# Changes to a minibinder against acyl carrier protein

The target is acyl carrier protein from Lentzea.

Target sequence: MTTVPPPASDTVLAAVSESLLELLGLTELHPETELVDSGVLSSLAMVGLIAKLERRFDIRIGKDDLELTNFRTPLAITRLVSAKTAATSAG

Starting binder sequence: SEELEEIIKEAIKAHVKLFREKGKSKEEFIKELEKDYEEYKDEPEELKEYKDDMKEWAEEIWDEVEEEEEEEAN

Backbone model:
């Protein structure tokens, strides 16, 4: 069985963005949209997002990852997911 | 469950600190938390069971952060 690793940013960003659109009830989201200071990504949304991402990418997001700088934008979330995916493969 | 509870509490704590930095009140934070429930019509069923708990935790965490900041000031 041969699996192709996902491309680092575009595929992950698309999946992250899809999860955000679904949770927030939006139709469009820019990769640099401010989510935290705007109030869009609240405590509840963040928890729901984490559950979706853990399932979709087969990763683990723990309490140490919950620094708001990691969740500021779809790009920031994408970097967190990519780092977790790489760490799971290495470990 | 224990892991989800920890995640919820940590997310709340981070947002409490943000609200306090912006000069917002405990009441304002709780009001925004309740508004979140209204905006997430397709929220995971697991989170629905924590709605009352999240409000209670938010009140406790706010008081904890406030006390921590008082101790730092002293």

All structures here are modeled, and the effects on binding are estimates drawn from them, untested by experiment.

1. The first mutant changes L to V at position 18 and K to E at position 22, in the binder's first helix. L18 rests against target L68, and K22 hydrogen-bonds to the backbone of target D37. Predicted affinity decreases sharply, so the starting design remains the running best. The model finds no reliable placement for this mutant. Valine may be too short, and glutamate may repel D37.

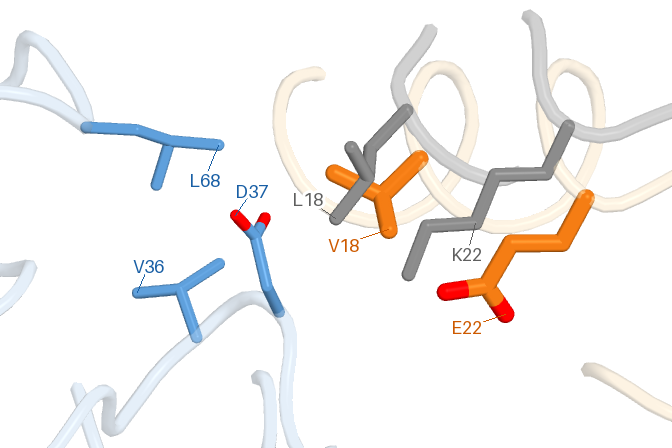
L to V at position 18 and K to E at position 22, with old side chains gray, new ones orange, and target V36, D37 and L68 blue. Only one of the repeated predictions is pictured each time, with dashes for its possible hydrogen bonds; the description keeps to bonds found in a majority of the models.

2. Next come H to F at position 15 and, in the second helix, Y to E at position 40. H15 hydrogen-bonds to target S43 and the L41 backbone and touches S42 and M46; Y40 meets target L23 and L44. This mutant is predicted to bind better and becomes the running best. F15 gives up the hydrogen bonds but adds target V36 and L68, while E40 keeps only L44. The phenyl ring plausibly suits that greasy patch, though neither change is tested alone.

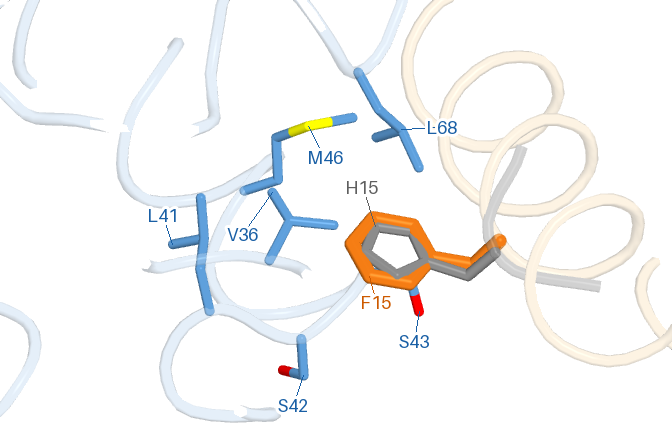
H to F at position 15, among target V36, L41, S42, S43, M46 and L68.

3. In the second helix, we have D to F at position 36 and Y to I at position 37. D36 lies against target S42 and L44, and Y37 grazes L44. By the model, binding is much less likely, and both changes are dropped. F36 retains only S42, while I37 still grazes L44. A bulky ring may fit poorly beside the serine.

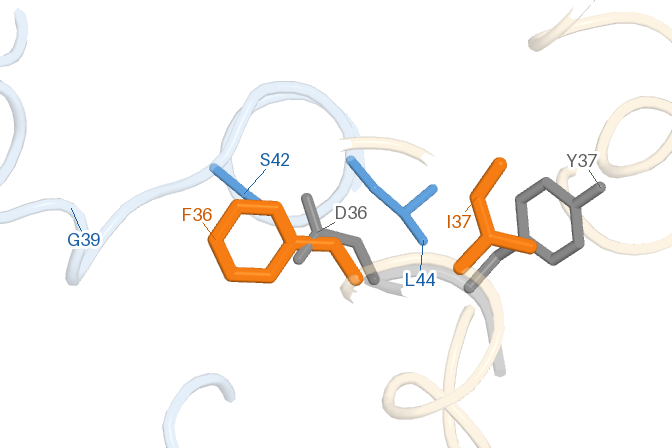
D to F at position 36 and Y to I at position 37, near target S42 and L44.

4. This mutant pairs A to M at position 14 with F to V at position 15. Both old residues touch target L68, and F15 also spans V36, L41, S42, S43 and M46. It is predicted to bind far worse and is set aside. No dependable bound arrangement emerges; methionine may crowd the site, or valine may leave a hollow.

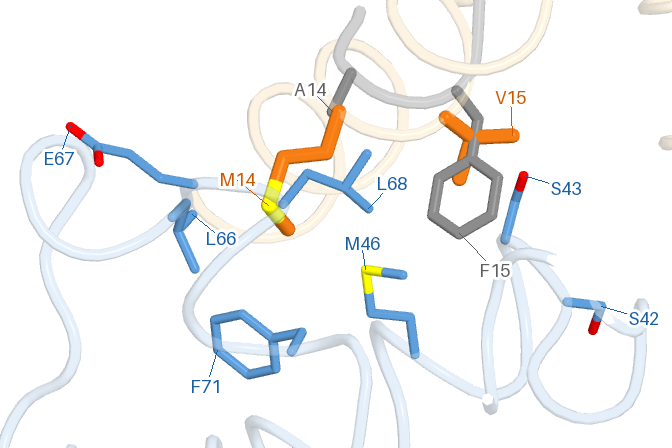
A to M at position 14 and F to V at position 15, near target S43, M46 and L68.

5. Now take L to A at position 33 and D to F at position 36. L33 brushes target S43, and D36 contacts S42 and L44. Predicted affinity decreases, and the running best stands. F36 meets target L44 and A45, and binder P44 reaches target A51. However, binder E40 loses L44, and binder D42 approaches the like-charged target E22, suggesting an unfavorable shift.

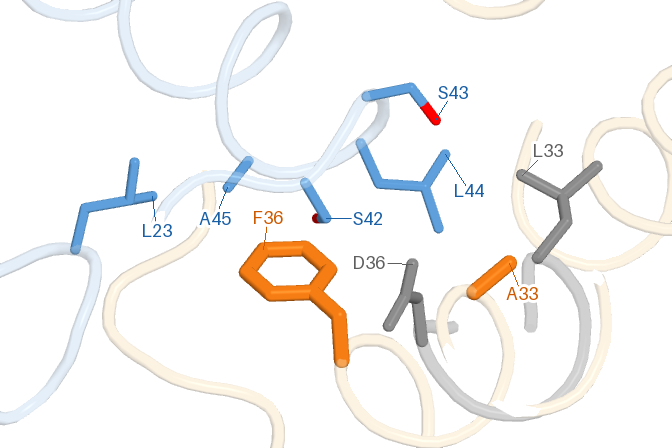
L to A at position 33 and D to F at position 36, beside target S43, L44 and A45.

6. Here the changes are A to L at position 11 and D to N at position 36. A11 lightly touches target S43, M46, V47 and L66; D36 meets S42 and L44. The mutant is predicted to bind worse, so neither is kept. L11 presses against target M46, V47, I50 and L66, but binder I7 loses target G62 and N36 loses L44. Leucine may wedge the surfaces apart, or aspartate's charge may matter.

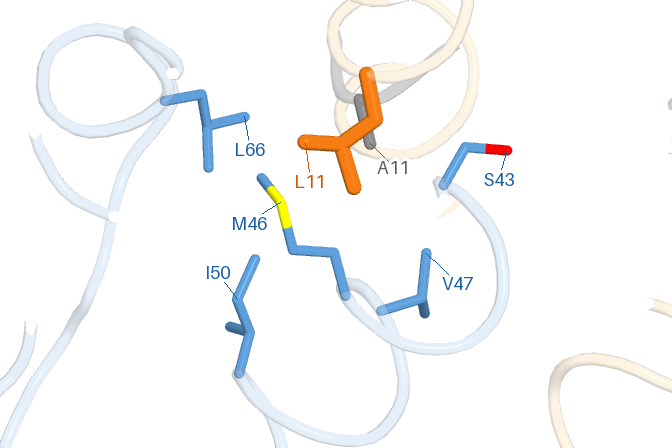
A to L at position 11, facing target M46, V47, I50 and L66.

7. We turn to E to G at position 10 and, in a binder loop, P to M at position 44. E10 lies along target K63 and L66, while P44 skims target G48. Predicted affinity increases, and both changes carry forward. G10 only grazes L66, and M44 reaches target V47 as binder L47 leaves it. Binder A11, L33 and E40 gain target S43, L44 and A45, respectively, so the helices may settle more snugly.

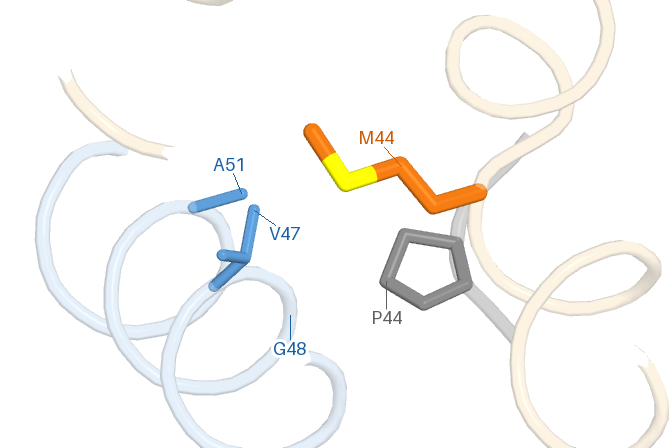
P to M at position 44, near target V47, G48 and A51.

8. Early in the first helix come I to D at position 7 and I to A at position 8. Both isoleucines touch target V47, and I7 also meets I50 and G62. The model rates this mutant less likely to bind, and it is discarded. D7 sits near the negative target E54, and A8 hardly reaches V47. Repulsion and lost hydrophobic contact could both contribute.

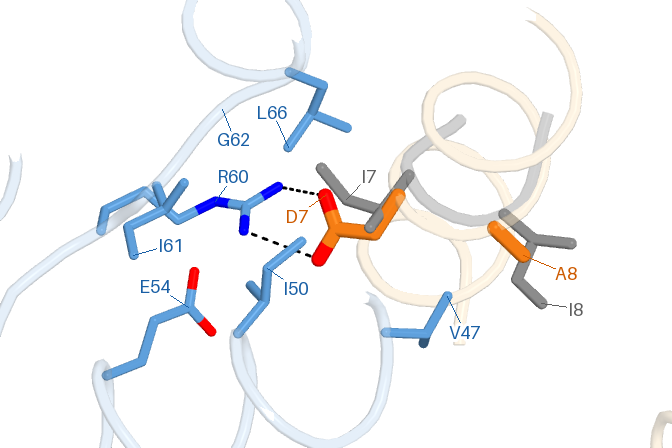
I to D at position 7 and I to A at position 8, opposite target V47, I50 and E54.

9. This mutant changes only D to Y at position 36, where the aspartate currently touches target L44. It is predicted to bind worse, so D36 stays. Tyrosine contacts target S42 and L44, while binder A11 loses target S43. The site seems to prefer a compact carboxylate to a ring.

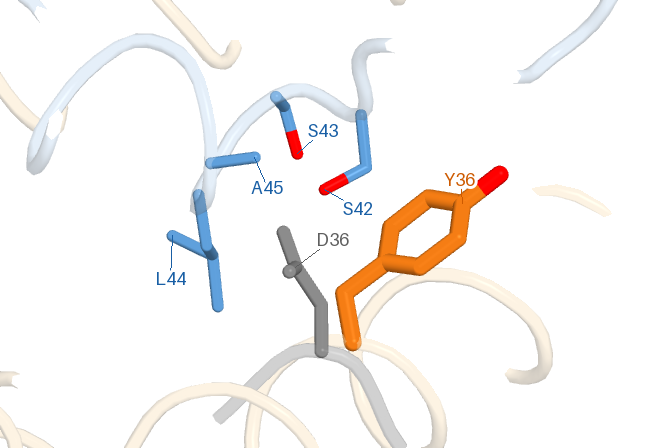
D to Y at position 36, beside target S42, S43, L44 and A45.

10. Consider A to W at position 14 with Y to I at position 37. A14 sits against target L68, and Y37 brushes target L44. Predicted affinity decreases steeply, leaving the running best in place. W14 spreads over target V36, M46, E67 and L68, and I37 remains marginal. Binder I7 loses target V47 and G62, suggesting that tryptophan may displace the first helix, though losing Y37 could also matter.

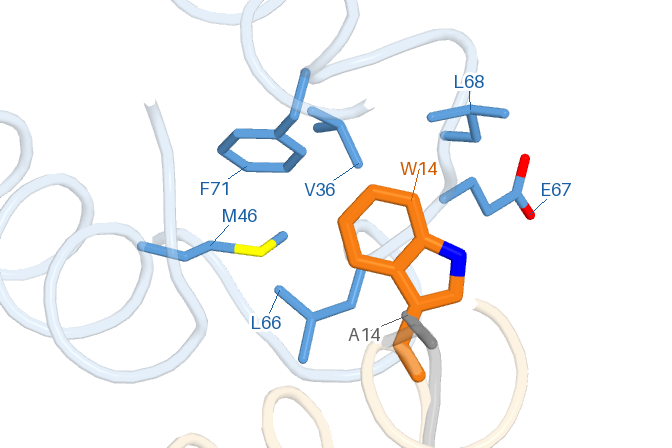
A to W at position 14, with target V36, M46, E67 and L68.

11. The next pair is E to Q at position 3 and A to Q at position 11. E3 just reaches target R60, and A11 contacts target S43. This mutant is predicted to bind much worse and is dropped. Q3 still grazes R60, while Q11 meets target M46 and V47. Burying an amide there may be costly, as may removing a negative charge near the arginine.

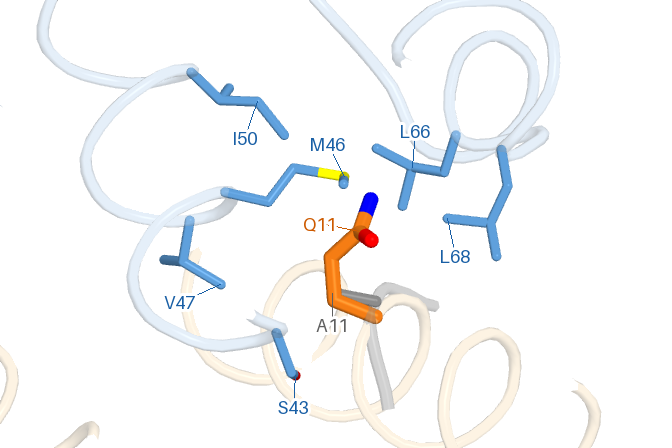
A to Q at position 11, facing target S43, M46 and V47.

12. Back in the second helix are Y to F at position 37 and E to D at position 40. Y37 skims target L44, and E40 touches L44 and A45. Binding becomes less likely by the model, and neither change stays. F37 sits more firmly on L44, but D40 makes no lasting contact and binder F15 loses target V36. Aspartate may be too short here.

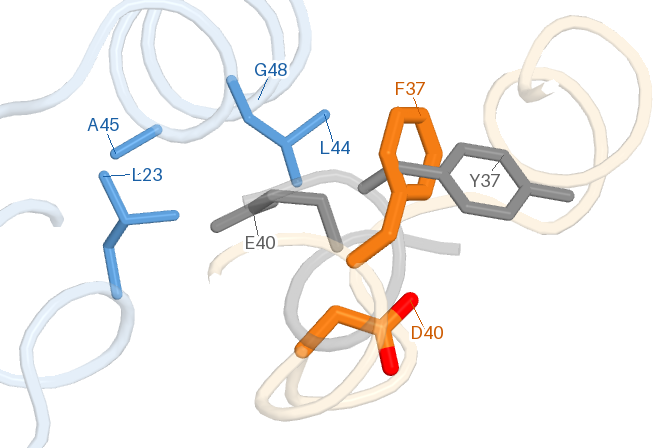
Y to F at position 37 and E to D at position 40, near target L44 and A45.

13. This mutant combines L to Y at position 18 with E to Y at position 32. L18 touches target L68, while E32 has no consistent partner on the target. Predicted affinity increases, giving a new running best. Y18 keeps L68, adds target V36 and hydrogen-bonds to target D37, whose backbone bond to binder K22 is lost. Y32 and binder D36 both gain hydrogen bonds to target S43. Tyrosine's reach and hydroxyl may help at either position.

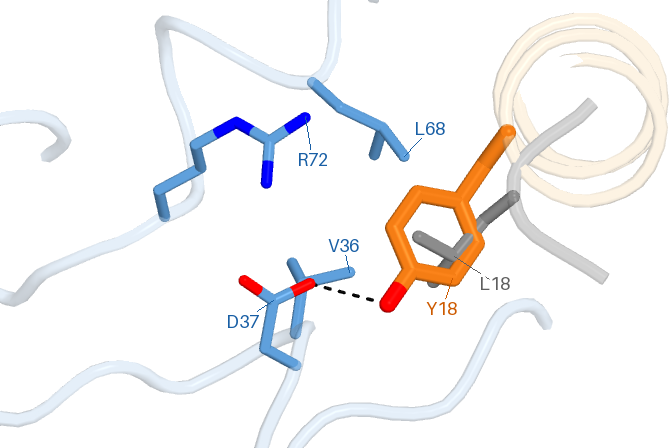
L to Y at position 18, among target V36, D37, L68 and R72.

14. Now we have A to T at position 11 and D to T at position 36. A11 grazes target S43, M46, V47 and L66; D36 hydrogen-bonds to target S42 and S43 and the backbone of S43 and L44. The mutant is predicted to bind worse and is not kept. T11 sits closer against S43, M46 and V47, while T36 touches S42 and L44 without hydrogen bonds. Losing that network is a likely cost.

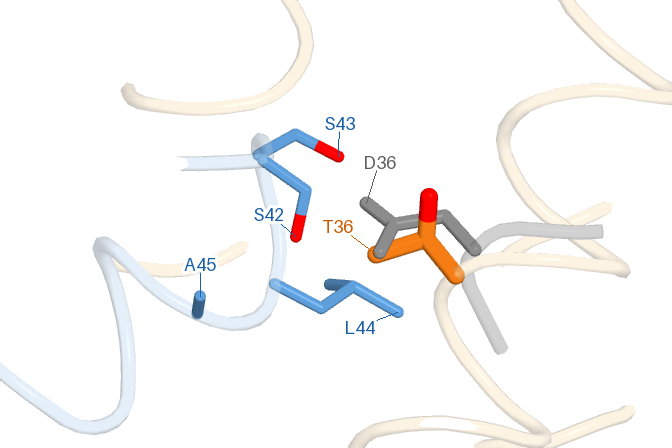
D to T at position 36, beside target S42, S43 and L44.

15. Take A to E at position 14 with D to N at position 36. A14 contacts target L68, and D36 bonds to the target's S42 to L44 stretch. Predicted affinity decreases, so the running best holds. E14 lies along target L66, E67 and L68, bonding to the L68 backbone. N36 keeps hydrogen bonds only to S43, and binder E3 loses a salt bridge to target R60. The neutral amide may substitute poorly for a carboxylate.

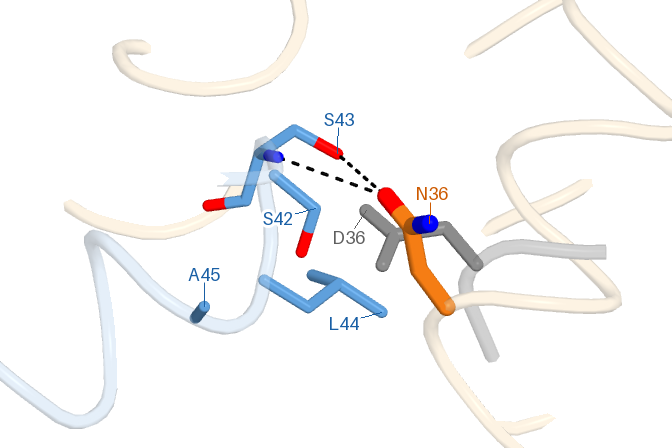
D to N at position 36, beside target S42, S43 and L44.

16. This mutant changes E to W at position 40, where glutamate touches target L44 and A45. It is predicted to bind better and becomes the running best. W40 keeps both contacts, adds target L23 and L24, and hydrogen-bonds to target S42. The indole probably suits leucines bordering a serine, enough to offset binder F15 and M44 losing target M46 and V47, respectively.

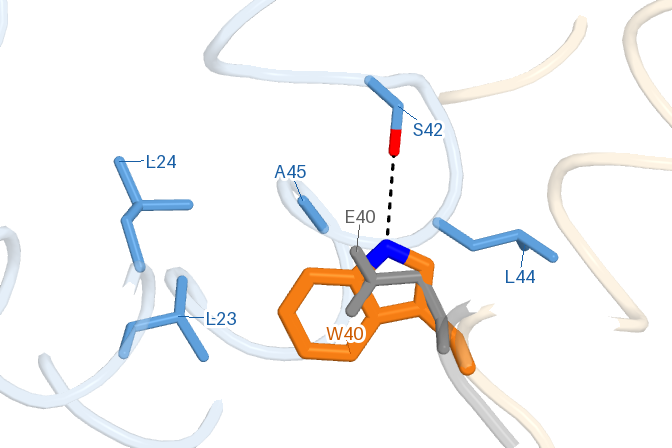
E to W at position 40, with target L23, L24, S42, L44 and A45.

The best design overall carries the changes from mutants 2, 7, 13 and 16, leaving it with G10, F15, Y18, Y32, W40 and M44. It is predicted to bind far better than the start, and its interface is modeled with confidence.

Final binder sequence: SEELEEIIKGAIKAFVKYFREKGKSKEEFIKYLEKDYEEWKDEMEELKEYKDDMKEWAEEIWDEVEEEEEEEAN

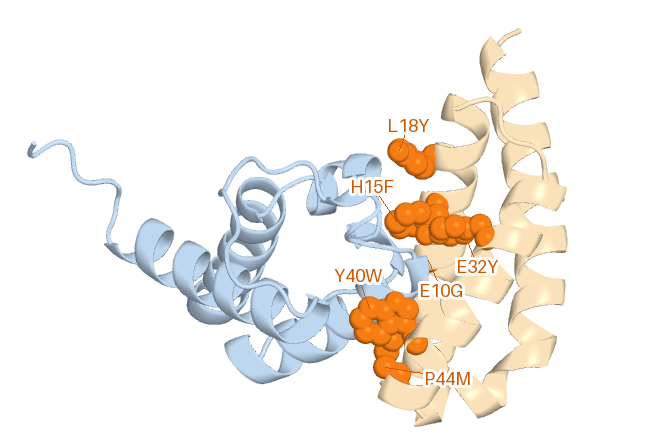
The final complex, with the target pale blue, the binder pale orange and side chains that differ from the start as orange spheres.

The predictions favor a binder that covers the target's hydrophobic patches and hydrogen-bonds to the serines between them. The clearest preferences, each tested by a single change, are tryptophan at binder position 40, over target L23, L24 and L44, and aspartate at 36, against target S42, S43 and the adjoining backbone. Paired changes suggest phenylalanine at 15 and tyrosine at 18 for target V36 and L68, tyrosine at 32 for the S43 backbone, and isoleucines at 7 and 8 for target V47. Lysine at 22 complements target D37.

The predictions disfavor replacing binder D36, shortening the side chains at 15, 18 or 40, and placing acids near target D37 or E54. They also lean toward alanine at binder positions 11 and 14: every mutant with something larger there, always alongside another change, is predicted to bind worse, even when the new side chain touches more of the target.